# Mutations in a minibinder against a bacterial DUF6980 protein

The target is a bacterial DUF6980 domain-containing protein, possibly a single domain of it. Its site combines a helical surface bearing hydrophobic and acidic side chains with neighbouring strands and loops.

Target sequence: MTSPTHCCAAMAAAIADPTVPVHFVPKFREYGIQVLDGGTSFHELHFCPWCGTRLPSSLRDKWFDDLERAGIDPTEIESIPDKYSDHRWYSES

Starting minibinder, 94 residues: NNNGKKLVLIARLPLEDGKTIIGRLFRLADGNYIIEPEIIFPDGTSRPAPRRIPIYDKTMGLKALKKRLKREAIAAALEESTAPVISVEIKEIN

Here is the predicted structure of the unmutated complex.
């Protein structure tokens, strides 16, 4: 799995650093700040806190729209094409 | 009593690994909505997961709200587990 390109080096470094509570969800193209509740919850970021660039919007709705259009039920995890598990479904290689 | 926040829908998604996702959709005082997911672990402990999801669309009908809640609950399940969802139950609250 290759890493997607981010808006700046500081964002890329933060996402790669487990001690920094900034997260990226590849399959939905979502950026967030981790809620420190012992879980995986986070608040969505709309701008990079380092370079100030407006981050691309979440693809969460499009992810589900694509599967619905294809007749794929996402509760059946094995029926989801592998590319939808990360950035590949929205990235051109 | 959550003054200004009223529970409208609840989703329950048991997973094959014994985890359960609970998705609660509330109507806010301003007429907008928010979804607050929760994960329950096999040992009965729980925590919020994933993120709270606001819906800035006061005109969204009940059918659309159920669809949105189902999607957000499934997204939470996919983030918390690799196990399939056993079932999806959505209940309206009076």
């Amino acid at each position: 799995m290759t890493s997607p390109t981010h808006c700046c080096a500081a964002m890329a470094a933060a996402i790669a650093d487990p001690t920094v509570p900034v997260h990226f969800v590849p399959k939905f193209r979502e950026y967030g700040i981790q809620v420190l509740d012992g879980g995986t919850s986070f608040h969505e970021l709309h701008f990079c806190p380092w370079c100030g660039t407006r981050l691309p919007s979440s693809l969460r709705d499009k992810w589900f729209d694509d599967l619905e259009r294809a007749g794929i039920d996402p509760t059946e995890i094995e029926s989801i094409p592998d590319k939808y598990s990360d950035h590949r479904w929205y990235s051109e290689s | 009593n959550n003054n200004g926040k009223k529970l409208v829908l609840i989703a329950r998604l048991p997973l094959e690994d014994g985890k359960t996702i609970i998705g609660r959709l509330f109507r806010l005082a301003d007429g907008n909505y928010i979804i607050e997911p929760e994960i329950i672990f096999p040992d009965g402990t729980s925590r919020p997961a994933p993120r709270r999801i606001p819906i800035y669309d006061k005109t969204m009908g009940l059918k659309a709200l159920k669809k949105r809640l189902k999607r957000e609950a499934i997204a939470a399940a996919l983030e918390e587990s690799t196990a399939p969802v056993i079932s999806v139950e959505i209940k309206e609250i009076n």

All structures and binding effects described here come from computation rather than measurement. Target residues are always identified as such; all others belong to the binder.

Initially, the binder's first helix supplies most of the interface. Ile74, Ala75 and Leu78 cover a hydrophobic patch that includes target Trp63 and Phe64, while Lys67 and Arg71 meet nearby acidic residues. From a loop, Arg51 reaches target Glu30, Phe42 and Glu44. This design is the current lead until a mutant improves on it.

## Proline 42 to lysine and arginine 52 to isoleucine

When these mutations enter the binder, predicted affinity rises. In the loop, Ile52 rests against target Phe42, where Arg52 had no stable partner, and Arg51 gives up its packing on that ring. Binder position 42 makes no lasting contact either way. The hydrophobic contact may explain the gain, although neither mutation is tested alone. Both are carried forward.

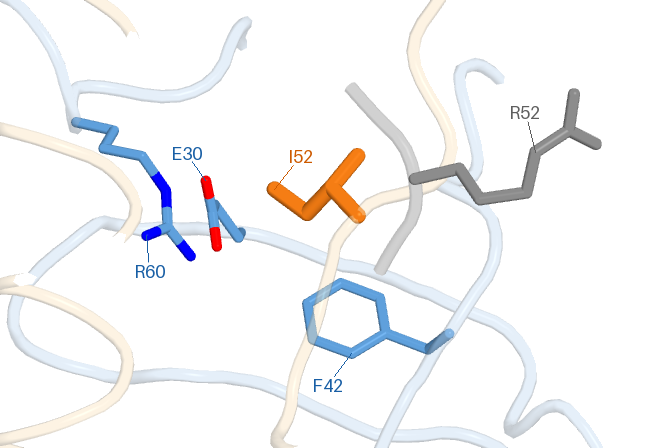
Arginine 52 to isoleucine near target Glu30, Phe42 and Arg60, with the old side chain gray, the new one orange and target residues blue. Only one of the repeated predictions is pictured each time, with dashes for its possible hydrogen bonds; only those that persist from model to model count as bonds in the text.

## Arginine 51 to leucine and arginine 71 to isoleucine

This pair is predicted to make the binder bind worse. Leu51 packs against target Phe42, which Arg51 only grazed. Ile71 still meets target Phe64 but loses arginine's salt bridges to target Asp61, Asp65 and Glu68, a loss that probably outweighs the added packing.

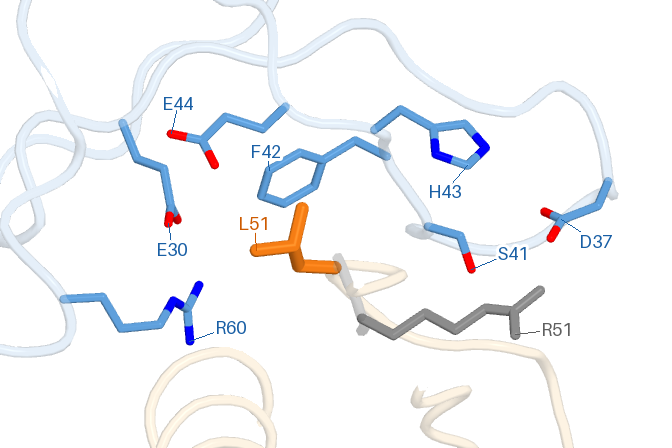
Arginine 51 to leucine, with target Glu30, Phe42, Glu44 and Arg60.

## Leucine 78 to alanine and valine 88 to isoleucine

In this mutant, modelled recognition of the target is far poorer, and no reliable complex emerges. Leu78 normally lies against target Trp63 and Ile77, whereas Val88 only brushes target Thr75. Shortening the helix's hydrophobic side chain is the likelier cause.

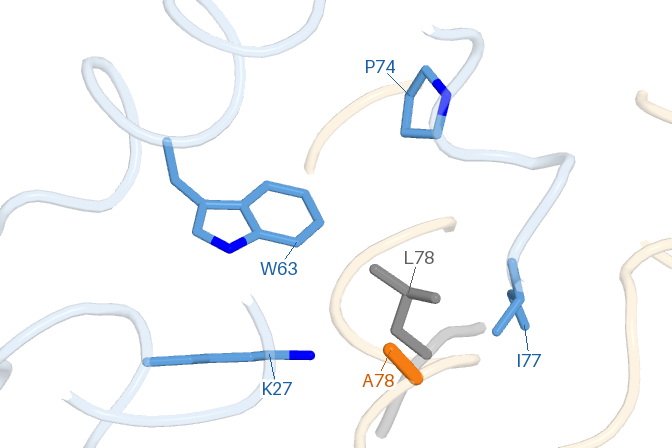
Leucine 78 to alanine, with target Trp63, Pro74 and Ile77.

## Leucine 7 to valine, isoleucine 52 to arginine and arginine 68 to lysine

Next to the current lead, this mutant is predicted to bind about equally well. Position 52 loses its packing on target Phe42, but Arg51 takes it up again. Lys68 forms a salt bridge with target Asp61, which Arg68 scarcely reached, and position 7 stays out of contact. Gains and losses may cancel; the lead is unchanged.

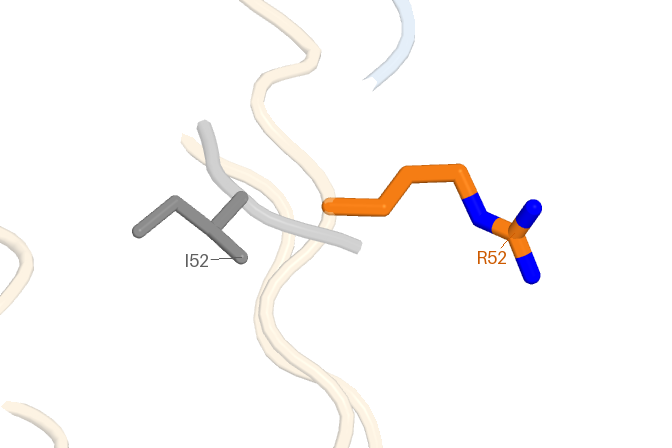
Isoleucine 52 to arginine, with the old binder superimposed on the new pose and no target residue near enough to draw.

## Proline 48 to tyrosine, arginine 71 to aspartate and isoleucine 74 to phenylalanine

This mutant is expected to bind far less tightly than the current lead and cannot be placed with confidence. Asp71 would face the acidic residues that Arg71 pairs with, and Phe74 may be too bulky where isoleucine fits against target Phe64, Pro74 and Thr75. Pro48 has no persistent contact to lose.

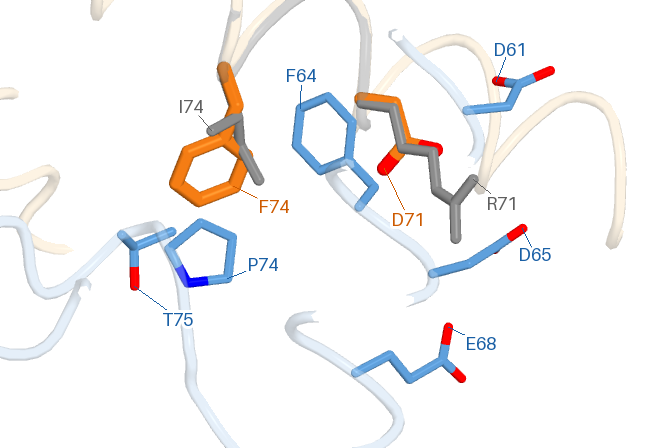
Arginine 71 to aspartate and isoleucine 74 to phenylalanine, overlaid on the earlier pose beside target Asp61, Phe64, Asp65 and Glu68.

## Isoleucine 53 to methionine, arginine 71 to glycine and glutamate 79 to aspartate

With these mutations in the binder, computed affinity falls sharply and the binding mode becomes uncertain. Ile53 and Glu79 have only glancing contacts, with target Phe42 and Lys27 respectively. Gly71 is the main suspect, since it removes the salt-bridging side chain and may destabilize the helix.

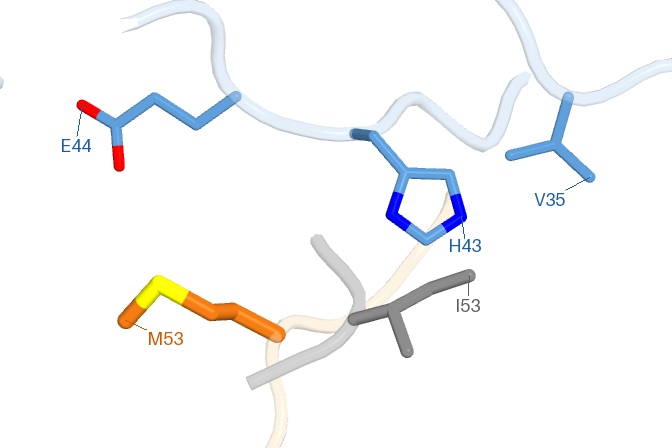
Isoleucine 53 to methionine, overlaid on the earlier pose beside target Val35, His43 and Glu44.

## Isoleucine 74 to methionine and alanine 83 to lysine

These mutations make predicted binding far worse, leaving no dependable pose. Flexible methionine may fit target Phe64, Pro74 and Thr75 less well than branched isoleucine. Alternatively, lysine may be unwelcome where Ala83 skims target Ile77.

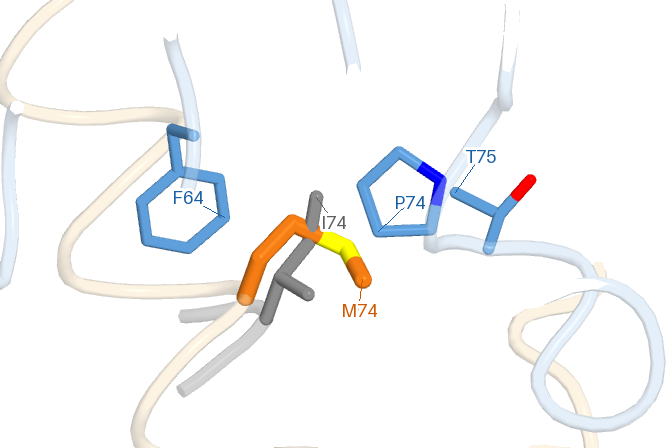
Isoleucine 74 to methionine, with target Phe64, Pro74 and Thr75.

## Serine 46 to tyrosine and isoleucine 52 to arginine

In this mutant, predicted recognition is poorer. Position 46 remains without a stable partner. Position 52 trades packing on target Phe42 for packing and a backbone hydrogen bond with target Thr40. Unlike in the earlier Arg52 mutant, Arg51 does not recover the ring, which may explain the different outcome.

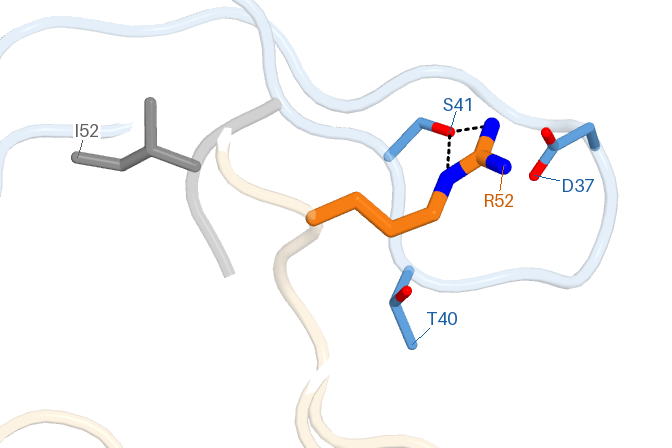
Isoleucine 52 to arginine, with the old binder superimposed on the new pose beside target Asp37, Thr40 and Ser41.

## Arginine 47 to methionine and serine 87 to glutamate

Compared with the current lead, this mutant binds better in the model. Met47 settles against target Gly39, which Arg47 no longer held steadily; a nonpolar chain plausibly suits the exposed backbone of glycine. Position 87 makes no lasting contact, while Glu79 gains a salt bridge to target Lys27. Both mutations are retained, their separate contributions unresolved.

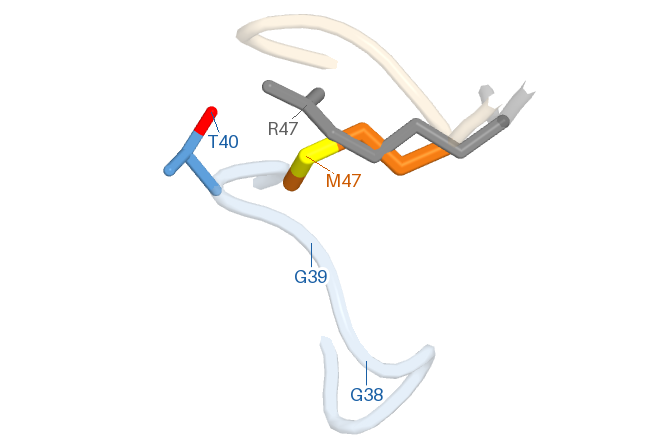
Arginine 47 to methionine, with target Gly38, Gly39 and Thr40.

## Methionine 47 to leucine

The leucine mutant is predicted to bind less tightly than the current lead. The contact with target Gly39 disappears, suggesting that this strand position needs methionine's reach or flexibility and that hydrophobicity alone is insufficient.

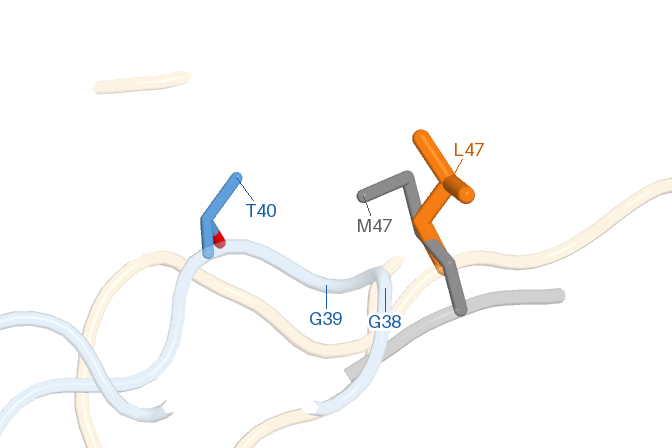
Methionine 47 to leucine, with target Gly38, Gly39 and Thr40.

## Isoleucine 10 to arginine, proline 50 to glycine and tyrosine 56 to lysine

When these mutations are introduced, predicted affinity rises greatly. Pro50 only skirted target residues 40 to 42, but Gly50 forms a backbone hydrogen bond with target Phe42. Ile52 adds another to the same residue and packs against target His43. Replacing proline frees the backbone and restores an amide hydrogen, plausibly letting the loop pair with the target strand. Positions 10 and 56 have no steady contacts before or after, though they could contribute indirectly. All three mutations are kept.

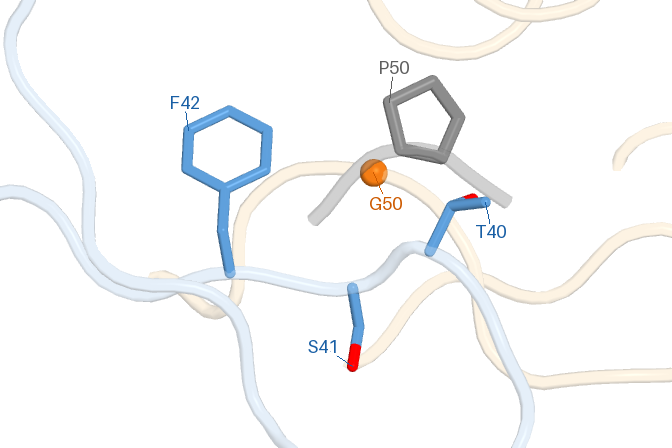
Proline 50 to glycine, with target Thr40, Ser41 and Phe42.

## Alanine 49 to glutamine, arginine 51 to tyrosine and arginine 71 to valine

This combination is expected to make binding far worse, and it yields no trustworthy complex. Ala49 is marginal to the interface, but Arg51 pairs with target Glu30 and Glu44, and Arg71 with the acidic target helix. Neutralizing both probably removes important attraction at separate parts of the site.

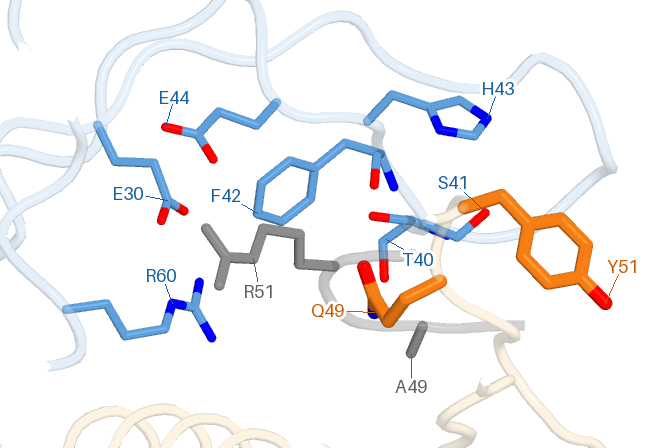
Arginine 51 to tyrosine and alanine 49 to glutamine, overlaid on the earlier pose beside target Glu30, Phe42 and Glu44.

## Methionine 47 to alanine and isoleucine 74 to glutamate

Here, computed recognition of the target is far poorer. Ala47 hardly reaches target Gly39, whereas methionine covered it and target Thr40. Glu74 loses target Pro74 and brings a negative charge onto the hydrophobic patch, near target Asp73. Glu80 also loses its hydrogen bond to target Thr40. Either mutation could be costly.

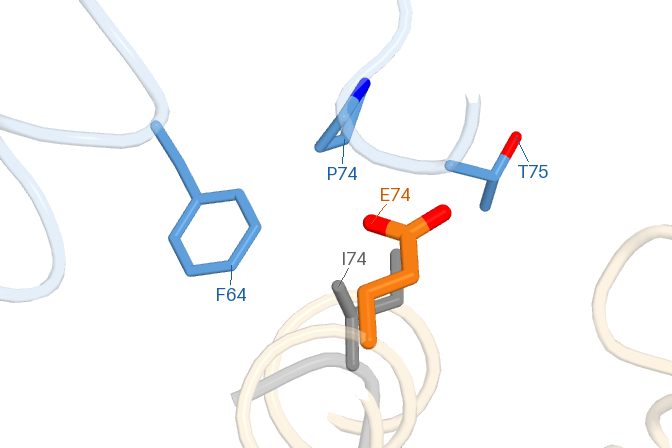
Isoleucine 74 to glutamate, with target Phe64, Pro74 and Thr75.

## Glycine 50 to arginine, isoleucine 52 to leucine and glutamate 79 to aspartate

Next to the current lead, this mutant is predicted to bind far worse. Both backbone hydrogen bonds to target Phe42 vanish, and Leu52 disengages. Arg50 forms a salt bridge with target Glu30, albeit close to the positive target Arg60, and Asp79 forms one with target Lys27. These apparently cannot replace the backbone pairing.

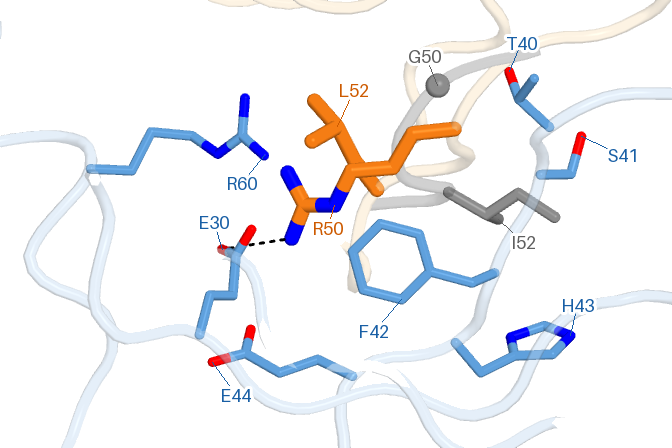
Glycine 50 to arginine and isoleucine 52 to leucine, with target Glu30, Phe42, His43 and Arg60.

## Isoleucine 53 to alanine

The alanine mutant is predicted to bind more tightly than the current lead and replaces it. Neither residue at this strand position holds a stable contact with the target, so the contacts do not explain the gain.

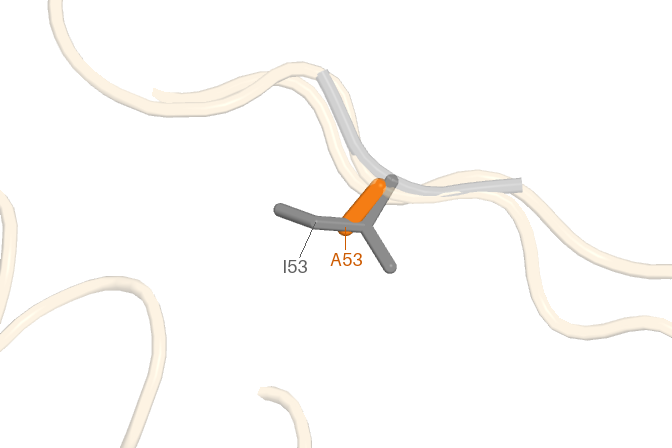
Isoleucine 53 to alanine, with no target residue near enough to draw.

## Arginine 71 to glutamate and alanine 83 to arginine

When this pair enters the binder, modelled affinity falls steeply. Glu71 still lies against target Phe64 but now faces like charges on target Asp61, Asp65 and Glu68. Arg83 adds packing on target Ile77 and a salt bridge to target Glu78, and Lys67 reaches target Asp65. Charge reversal at position 71 probably overwhelms these gains.

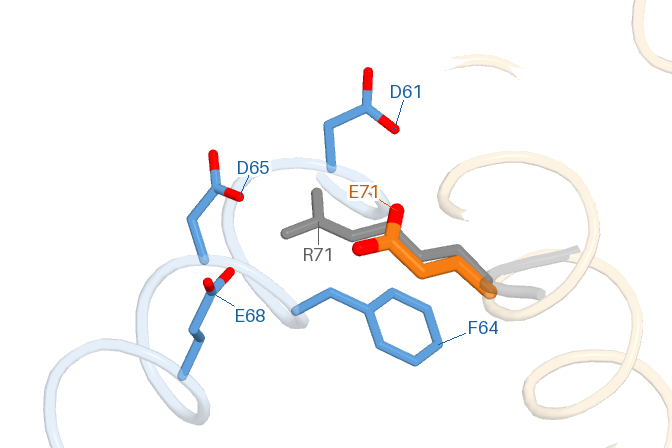
Arginine 71 to glutamate, with target Asp61, Phe64, Asp65 and Glu68.

## Glycine 50 to asparagine

This single mutation makes predicted binding far worse, with no well-defined pose. Gly50 bonds to the backbone of target Phe42, and that close approach may leave no room for a side chain or require a conformation that glycine adopts most easily.

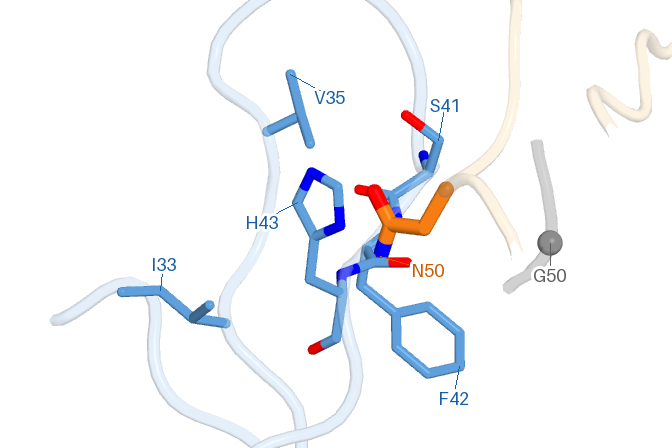
Glycine 50 to asparagine, overlaid on the earlier pose beside target Val35, Ser41, Phe42 and His43.

## Proline 84 to asparagine

In the asparagine mutant, predicted recognition is essentially intact. This loop residue exchanges packing on target Ile77 for a hydrogen bond to its backbone and packing on target Glu76. The trade appears even, and the mutation is not adopted.

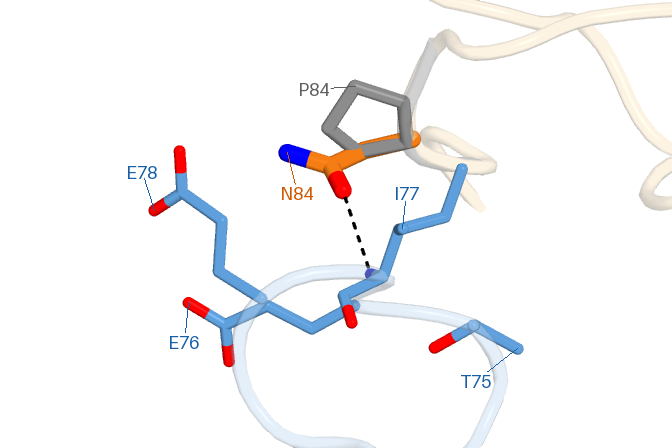
Proline 84 to asparagine, with target Glu76 and Ile77.

## The final design and what the target favors

The best design is the lead obtained with isoleucine 53 to alanine. It also carries Arg10, Lys42, Met47, Gly50, Ile52, Lys56 and Glu87. It is predicted to bind far better than the starting design, with a confidently modelled interface.

Final sequence: NNNGKKLVLRARLPLEDGKTIIGRLFRLADGNYIIEPEIIFKDGTSMPAGRIAPIKDKTMGLKALKKRLKREAIAAALEESTAPVIEVEIKEIN

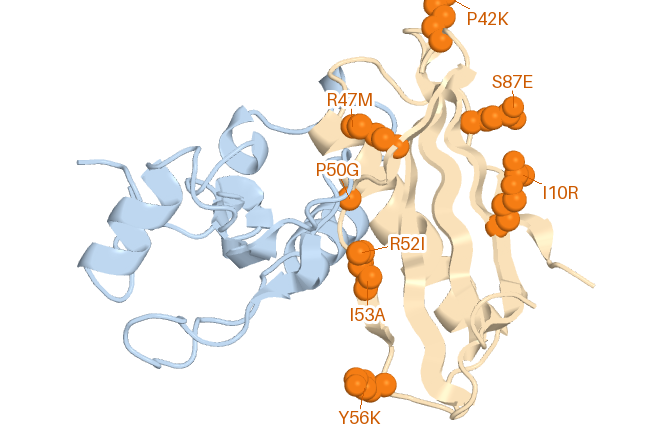
The final complex, with the target pale blue, the binder pale orange and side chains that differ from the start as orange spheres.

The predictions favor a helix that matches both charge and shape. Arg71 meets target Asp61, Asp65 and Glu68, while Ile74, Ala75 and Leu78 supply aliphatic surface around target Trp63 and Phe64. Every mutant replacing Arg71, Ile74 or Leu78 fares worse, although each also carries other mutations.

They also favor backbone pairing with target Phe42, with glycine at position 50 and isoleucine at 52. Between these, positive Arg51 engages target Glu30 and Glu44, and nearby the long, flexible Met47 reaches target Gly39 and Thr40. Alanine is preferred to isoleucine at 53, and position 84 accepts proline or asparagine.

The predictions argue against acidic residues at 71 or 74, shorter side chains at 47 or 78, and replacing Gly50. In these mutants, new salt bridges elsewhere do not make up for disrupting either main contact region.